# Mutating a nanobody against an HPr family phosphocarrier protein

The target is an HPr family phosphocarrier protein from Entomospira.

Target sequence: MRSVVVKIENKEGLHARPASMIMQCASEFDSSVYLVVHQERVNAKSIMSLIGVSALYGSEVTLEIDGEDEAQAEEALKAVFASKFGEE

Starting nanobody, numbered sequentially along the chain: DVQLVESGGGVVQPGGSLRLSCVASGYSVSIYYMGWYRQAPGKEREKVAHIGRFGRIYYADSAKGRFTISRDESKNTVYLQMNSLRPEDTAAYYCRALDGETQEHYWGQGTLVTVSS

The two are predicted to dock like this:
């Protein structure tokens, strides 16, 4: 199991487009992926669950990743957050 | 319910080729993670290849350059084309599906591949 803290660095925060990018990335891996913020733990492979989370610019979120390809999933997901979801 | 049925296994000589098929029913192969796994006698089951929901493909080192995973949405089928087969590829091969929304995993019953002279 891996647990990594990432930061919401795009000014618009975690809205539908970033949520879709997170879901599409996470869905490519066998490992389970959960996003934890404000005491909510949501399945990152579920777009509806991700949309229900309010994470603003500057918020820290935790990714909990567990499975046979967890190292690869962590690397890919960190890159998505680091890209600011292709936003400013 | 989801069912996966593998076929295409058999006995081949070293250097030969086989194409495995995994026909799904009860859900579409185009919207789920699909993988091929194998288990040789006395060994743990290991991943050979997978194709993710959005098309990302992975191969284990033992399969790279020799095996190709693909899916055909019109036939609701995932394939594993195995070329340049070696005796160490002898195993039961299993198809796996993962529904990321529910975290449910589905396995086929397997198809046997034997590579020997």
């Amino acid at each position: 199991m891996r647990s990594v803290v990432v930061k919401i660095e795009n000014k618009e925060g975690l809205h539908a487009r970033p949520a879709s990018m997170i879901m599409q990335c996470a869905s490519e891996f066998d490992s389970s992926v959960y996003l934890v913020v404000h005491q909510e733990r949501v399945n990152a492979k579920s777009i509806m669950s991700l949309i229900g989370v309010s994470a603003l610019y500057g918020s820290e979120v935790t990714l909990e990743i567990d499975g046979e390809d967890e190292a690869q999933a962590e690397e890919a997901l960190k890159a998505v957050f680091a890209s600011k979801f292709g936003e400013e | 319910d989801v069912q996966l049925v593998e076929s295409g296994g058999g006995v081949v000589q070293p250097g030969g080729s086989l194409r495995l098929s995994c026909v799904a029913s009860g859900y579409s192969v185009s919207i789920y993670y699909m993988g091929w796994y194998r288990q040789a006698p006395g060994k743990e089951r290991e991943k050979v290849a997978h194709i993710g929901r959005f098309g990302r493909i992975y191969y284990a080192d033992s399969a790279k350059g020799r095996f190709t995973i693909s899916r055909d949405e019109s036939k609701n089928t995932v394939y594993l084309q195995m070329n340049s087969l070696r005796p160490e590829d002898t195993a039961a091969y299993y198809c796996r599906a993962l529904d990321g929304e529910t975290q449910e995993h589905y396995w086929g019953q397997g198809t046997l591949v034997t590579v020997s002279s």

Every structure and outcome here is a computer prediction, and none is a laboratory measurement.

## 1. F54V

The predicted outcome of F54V, in the binder's CDR2, is a large loss of target engagement. In the starting design, F54 rests against target helix residues M23, Q24, S27 and E28, and its backbone hydrogen-bonds to E28. With valine, the complex cannot be placed reliably. A short, branched side chain probably cannot cover the stretch of helix that the phenyl ring does.

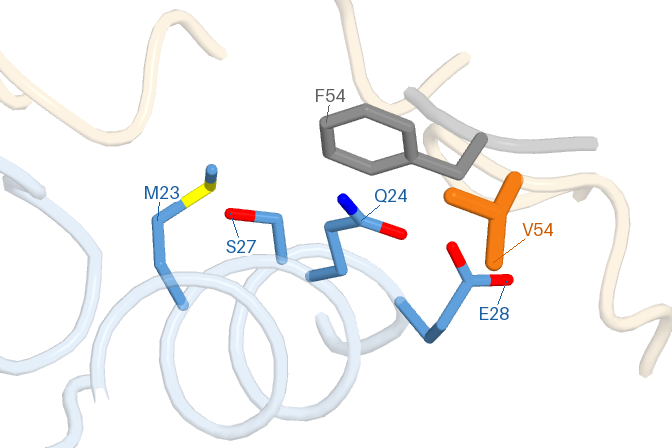
F54V beside target M23, Q24, S27 and E28, with the old side chain in gray, the new one in orange and target residues in blue. The close-ups each come from a single predicted structure, whose polar contacts are dashed; only those that persist from model to model count as bonds in the text.

## 2. Q103E

The effect of Q103E on predicted binding is positive. This CDR3 glutamine hydrogen-bonds to Y34 on a target strand. Glutamate keeps that bond and also settles against the tyrosine, while binder R56 gains contact with target F29. The two side chains are similar in size, but a carboxylate is a stronger acceptor for a tyrosine hydroxyl, which may explain the gain. This design becomes the parent sequence.

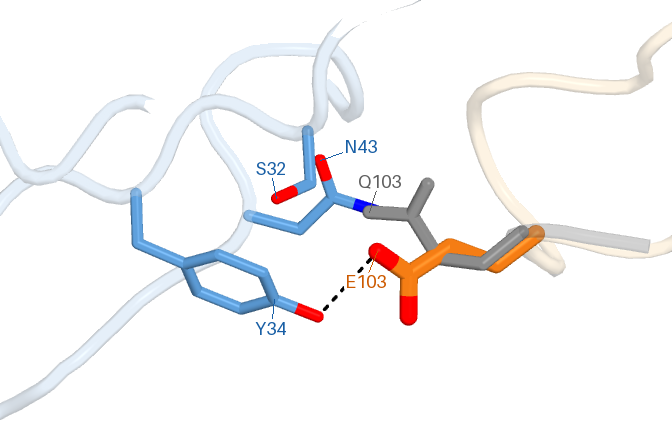
Q103E with target S32, Y34 and N43.

## 3. Y33V and G100K

The Y33V/G100K variant's predicted binding falls far below that of the parent sequence. In the parent, Y33 of CDR1 lies against target E28, F29 and D30, and the backbone of G100 in CDR3 hydrogen-bonds to target N43. The variant has no dependable docked structure. Valine may cover too little surface, or lysine may disturb a turn that relies on glycine's flexibility, but the paired mutations cannot be judged separately.

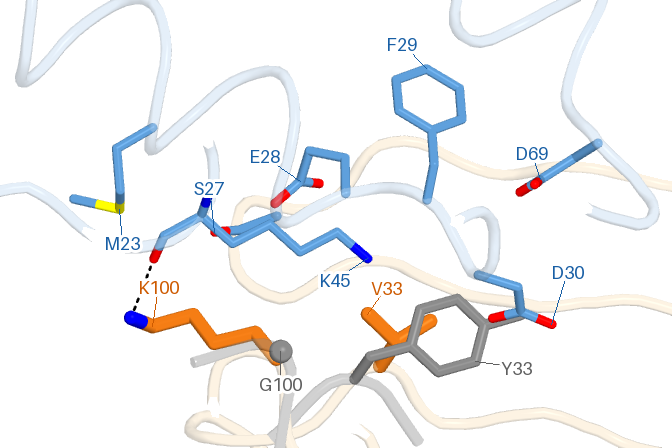
Y33V and G100K with target M23, S27, E28, F29, D30, K45 and D69.

## 4. S28P and H105D

The verdict on binder mutations S28P and H105D is greatly improved predicted binding. Neither position, in CDR1 and CDR3 respectively, makes lasting contact with the target before or after. The changes appear elsewhere: framework K47 trades its salt bridge to target E68 for one to D30, binder Y37 loses its hydrogen bond to E68, and binder Y33 leaves target E28.

These shifts do not readily explain the gain. Proline might stiffen CDR1, or aspartate might alter how CDR3 sits, but neither is tested alone. Both are carried into the new parent sequence.

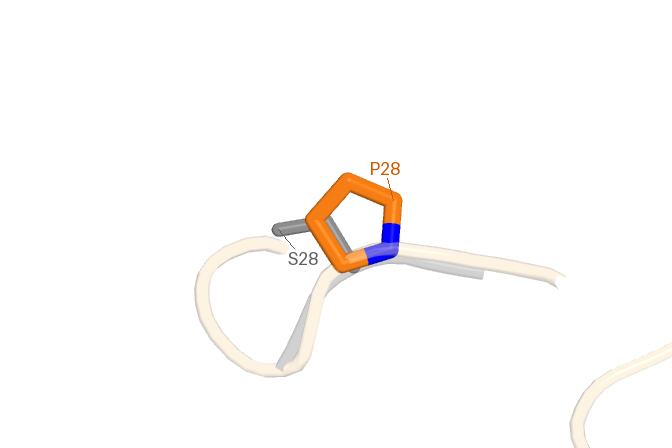
Binder mutation S28P, with no target residue close enough to be drawn.

## 5. R56K

For R56K, the predicted outcome is essentially no change in engagement. R56 in CDR2 touches target E28 and F29 and hydrogen-bonds to E28 through its backbone. Lysine gives up F29 but keeps both interactions with E28. Another long, positive side chain seems to serve about as well beside this glutamate. The parent sequence keeps R56.

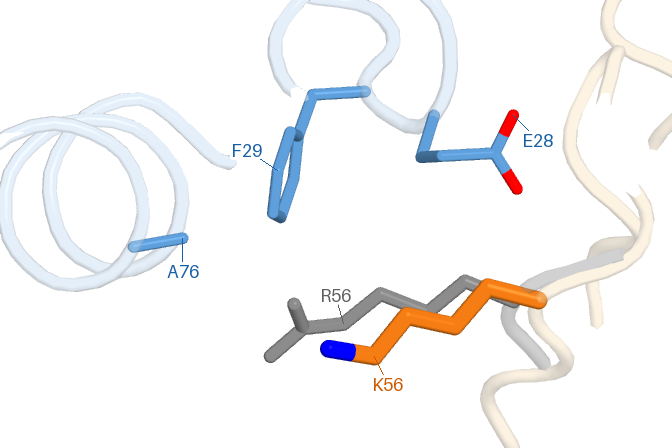
R56K with target E28, F29 and A76.

## 6. Y33P

Y33P has a strongly negative effect on predicted binding. Tyrosine lies against target loop residues F29 and D30, whereas proline only grazes them and S27. Binder H50 switches its hydrogen bond from the target's E28 backbone to D30, E101 loses its backbone bond to target N43, and E103 no longer nestles against target Y34. Binder Y37 regains target E68, but that does not compensate. Proline's short reach and constrained backbone probably unsettle the fit well beyond CDR1.

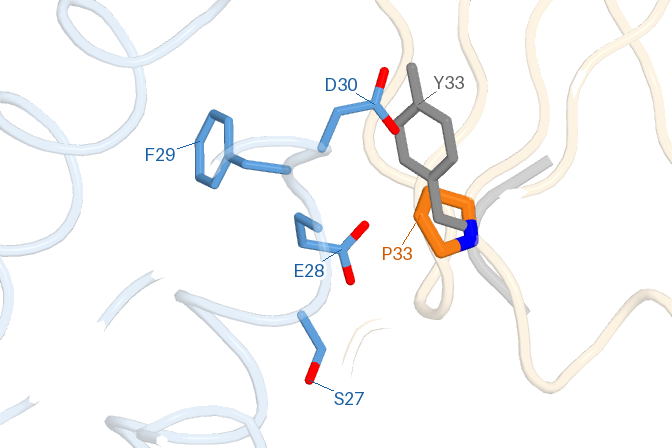
Y33P with target S27, E28, F29 and D30.

## 7. Y32F and Y33L

The Y32F/Y33L variant's predicted binding roughly matches that of the parent sequence. Binder position 32 has no consistent target contact with either ring. L33 keeps contact with target F29 but lets go of D30, which gains a hydrogen bond from binder Y37 and a salt bridge from R96. Binder K47 loses its bridge to target D69. At least alongside F32, a sizeable hydrophobic side chain seems sufficient at position 33. Neither mutation is kept.

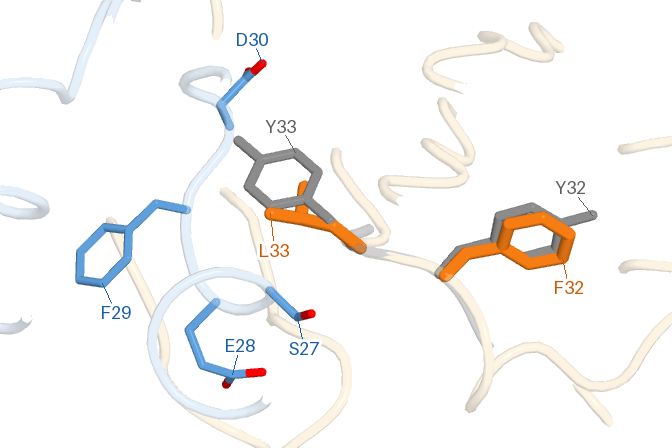
Y32F and Y33L with target S27, E28, F29 and D30.

## 8. L98K and E103Q

The verdict on L98K with E103Q, both in CDR3, is sharply reduced predicted binding. Like leucine, K98 touches target D30, and it adds a hydrogen bond to that residue's backbone. Binder R96 also forms a salt bridge to D30. Q103, however, loses glutamate's hold on target Y34 and only brushes S32, Y34 and N43. Undoing the helpful mutation from design 2 plausibly contributes, though lysine's share of the loss is unknown.

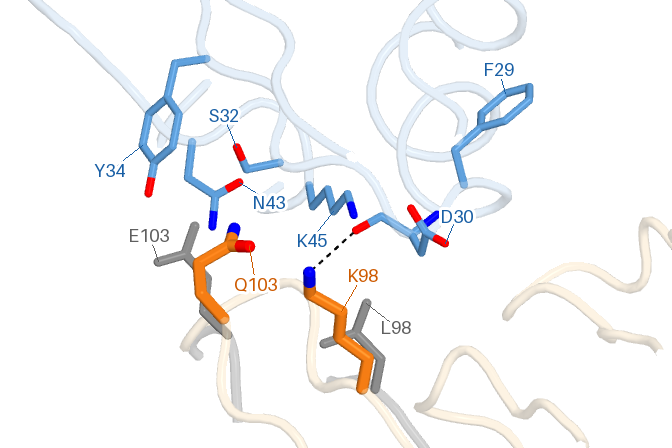
L98K and E103Q with target F29, D30, S32, Y34, N43 and K45.

## 9. Y33R and G52H

The predicted outcome of Y33R with G52H is a steep loss of engagement. In the parent sequence, Y33 meets target F29 and D30, while G52 in CDR2 just skims target S27 and E28. No trustworthy complex emerges for the variant. Arginine might seem a match for the nearby acids, but it could be a poor partner for F29, and histidine could crowd a space that glycine leaves open. Either or both may be responsible.

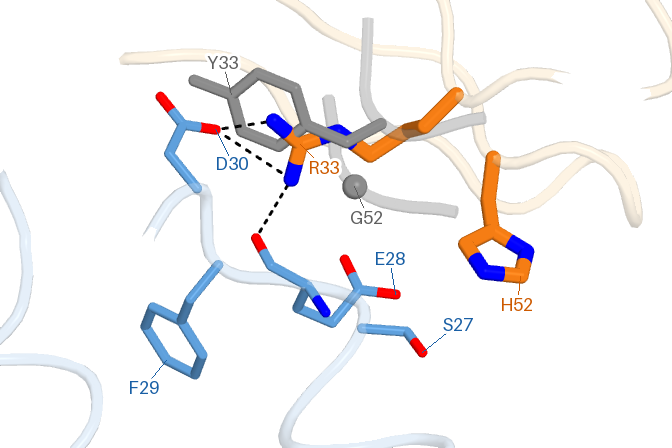
Y33R and G52H with target S27, E28, F29 and D30.

## 10. R96H and E101W

Together, the CDR3 mutations R96H and E101W have a strongly negative effect on predicted binding. In the parent sequence, R96 makes only glancing contact with target D30, while E101 touches target S46 and bonds to N43 through its backbone. The variant's placement is too uncertain to assign contacts. Tryptophan may be too bulky for this polar spot, and histidine has less reach and charge than arginine, but their effects are not separated.

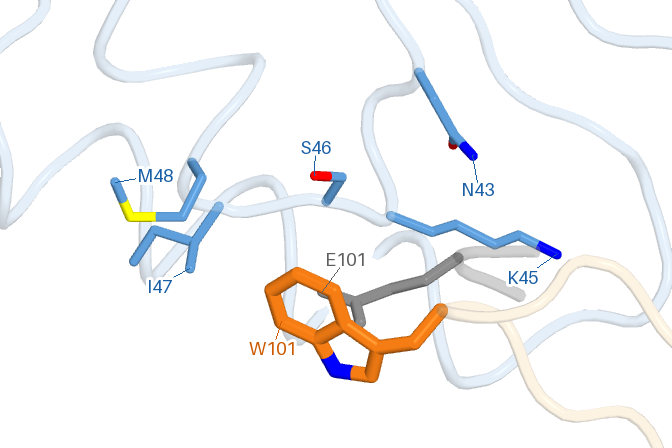
E101W, with the variant laid onto the earlier design's pose, near target N43, K45, S46, I47 and M48.

## 11. F54L

The F54L variant is predicted to bind far less well than the parent sequence. Leucine retains contact with target Q24 and E28, along with the backbone bond to E28, but loses M23 and S27. Binder R53 picks up M23, while E103 loses its snug contact with target Y34. Taken with valine, this suggests that hydrophobicity alone is not enough and that the broad, flat ring matters.

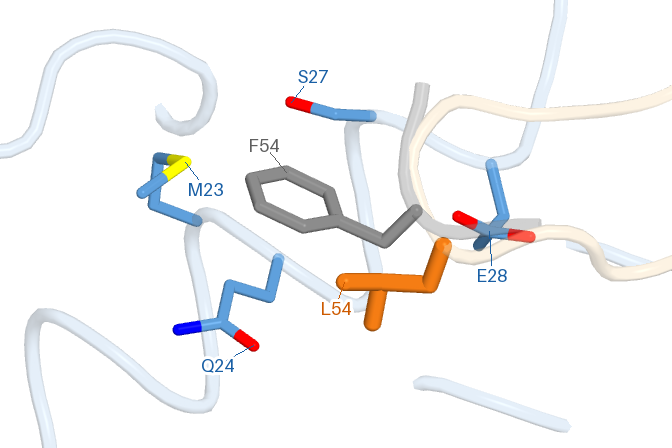
F54L with target M23, Q24, S27 and E28.

## 12. R53Y

The verdict on R53Y is much weaker predicted binding. Tyrosine preserves this CDR2 arginine's contact with target S27 and its backbone bond to E28, and adds a backbone-to-backbone bond with S27. Binder R96 also gains a salt bridge to target D30. Yet binder F54, R56 and K47 lose close contact with target E28, F29 and E68, respectively. The ring may nudge its neighbors out of place, and losing a positive charge near an acidic surface may also hurt.

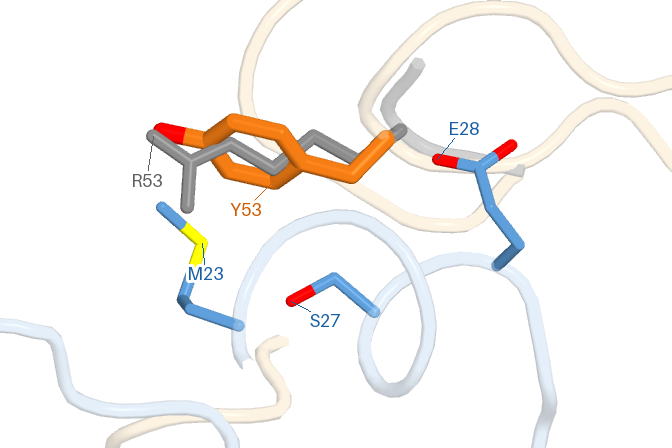
R53Y with target M23, S27 and E28.

## 13. F54L and R56N

The predicted outcome of F54L with R56N is a large drop in engagement. L54 again misses target M23 and S27, and N56 keeps its interactions with target E28 but loses F29. Binder G55 loses its backbone bond to E28 and K47 slips off target E68, although R96 bridges to D30. Since F54L alone causes a large loss, this shows little about asparagine except that it provides no rescue.

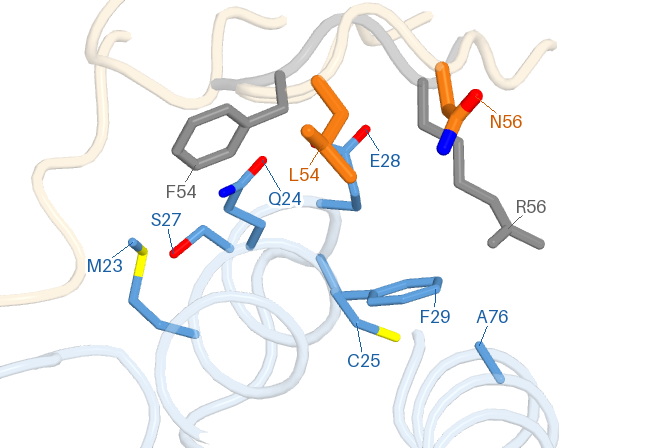
F54L and R56N with target M23, Q24, C25, S27, E28, F29 and A76.

## 14. R53L and E101D

The effect of R53L with E101D on predicted binding is strongly negative. In the parent sequence, R53 engages target S27 and E28, and E101 engages target N43 and S46. The variant yields no credible binding arrangement. Leucine removes a positive charge and aspartate shortens an acidic side chain, so separate parts of the interface could be weakened at once. Which matters more is unresolved.

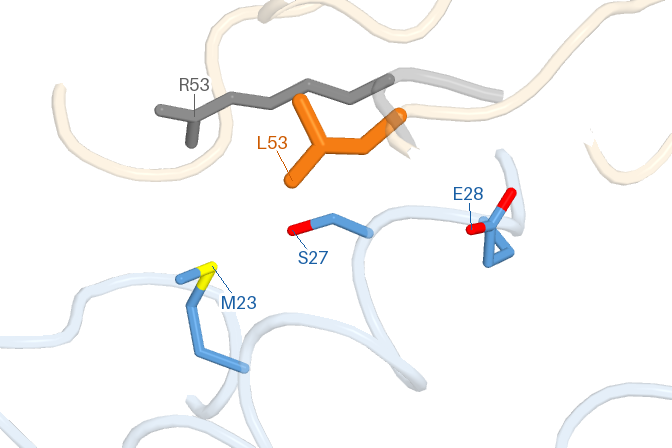
R53L with target M23, S27 and E28.

## 15. R53N and F54Y

The R53N/F54Y variant's predicted binding trails the parent sequence by a wide margin. N53 still touches target S27 but loses the backbone bond to E28. Y54 reproduces phenylalanine's contacts with target M23, Q24, S27 and E28, backbone bond included. That makes the loss of arginine a plausible cause, consistent with the other mutations at 53, although a cost from tyrosine's hydroxyl cannot be excluded.

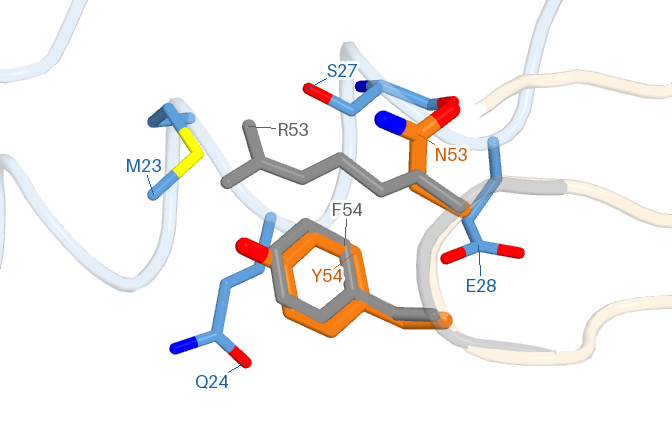
R53N and F54Y with target M23, Q24, S27 and E28.

## 16. F54E

The verdict on F54E is greatly reduced predicted binding. Glutamate keeps contact with target Q24 and E28 and the backbone bond to E28, but gives up M23 and S27. Binder R96 gains a salt bridge to target D30, while E103 loosens against Y34. Like leucine, glutamate covers less of the helix, and it also brings a negative charge close to E28, where repulsion probably adds to the cost.

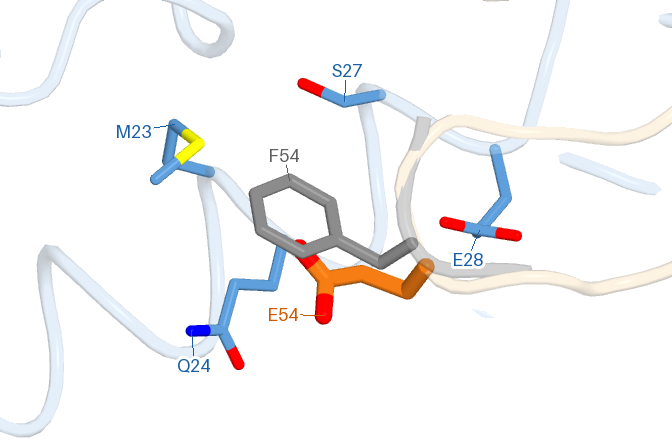
F54E with target M23, Q24, S27 and E28.

## What the predictions favor

The best design overall is design 4, which carries S28P, Q103E and H105D. Its interface is modelled with confidence, and its predicted binding is far better than that of the starting nanobody.

Final sequence: DVQLVESGGGVVQPGGSLRLSCVASGYPVSIYYMGWYRQAPGKEREKVAHIGRFGRIYYADSAKGRFTISRDESKNTVYLQMNSLRPEDTAAYYCRALDGETEEDYWGQGTLVTVSS

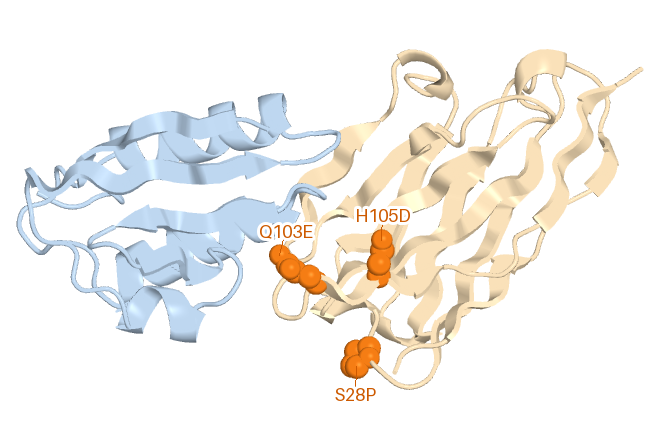
The whole final complex, with the target in pale blue, the binder in pale orange and side chains that differ from the start as orange spheres.

The predictions favor a CDR2 that grips the target helix around E28. The backbone of binder residues 53 to 56 hydrogen-bonds to that glutamate, and H50 bonds to its backbone. Position 54 does best with phenylalanine spanning target M23, Q24, S27 and E28. Arginine is preferred at 53, while 56 accepts arginine or lysine.

Beside the helix, target F29 suits a substantial hydrophobic side chain at binder position 33, either tyrosine or, alongside F32, leucine. Binder L98 touches target D30, and framework K47 supplies positive charge to D30 and D69. In CDR3, glutamate is favored at 103 for target Y34, while G100 and E101 hold target N43 through their backbones. Binder P28 and D105 are worth keeping as a pair, despite having no steady contact of their own.

The clearest things to avoid are smaller or acidic side chains at 54, proline at 33 and tyrosine at 53. Bulkier residues at 52, 100 and 101 also deserve caution, though they appear only in paired mutations.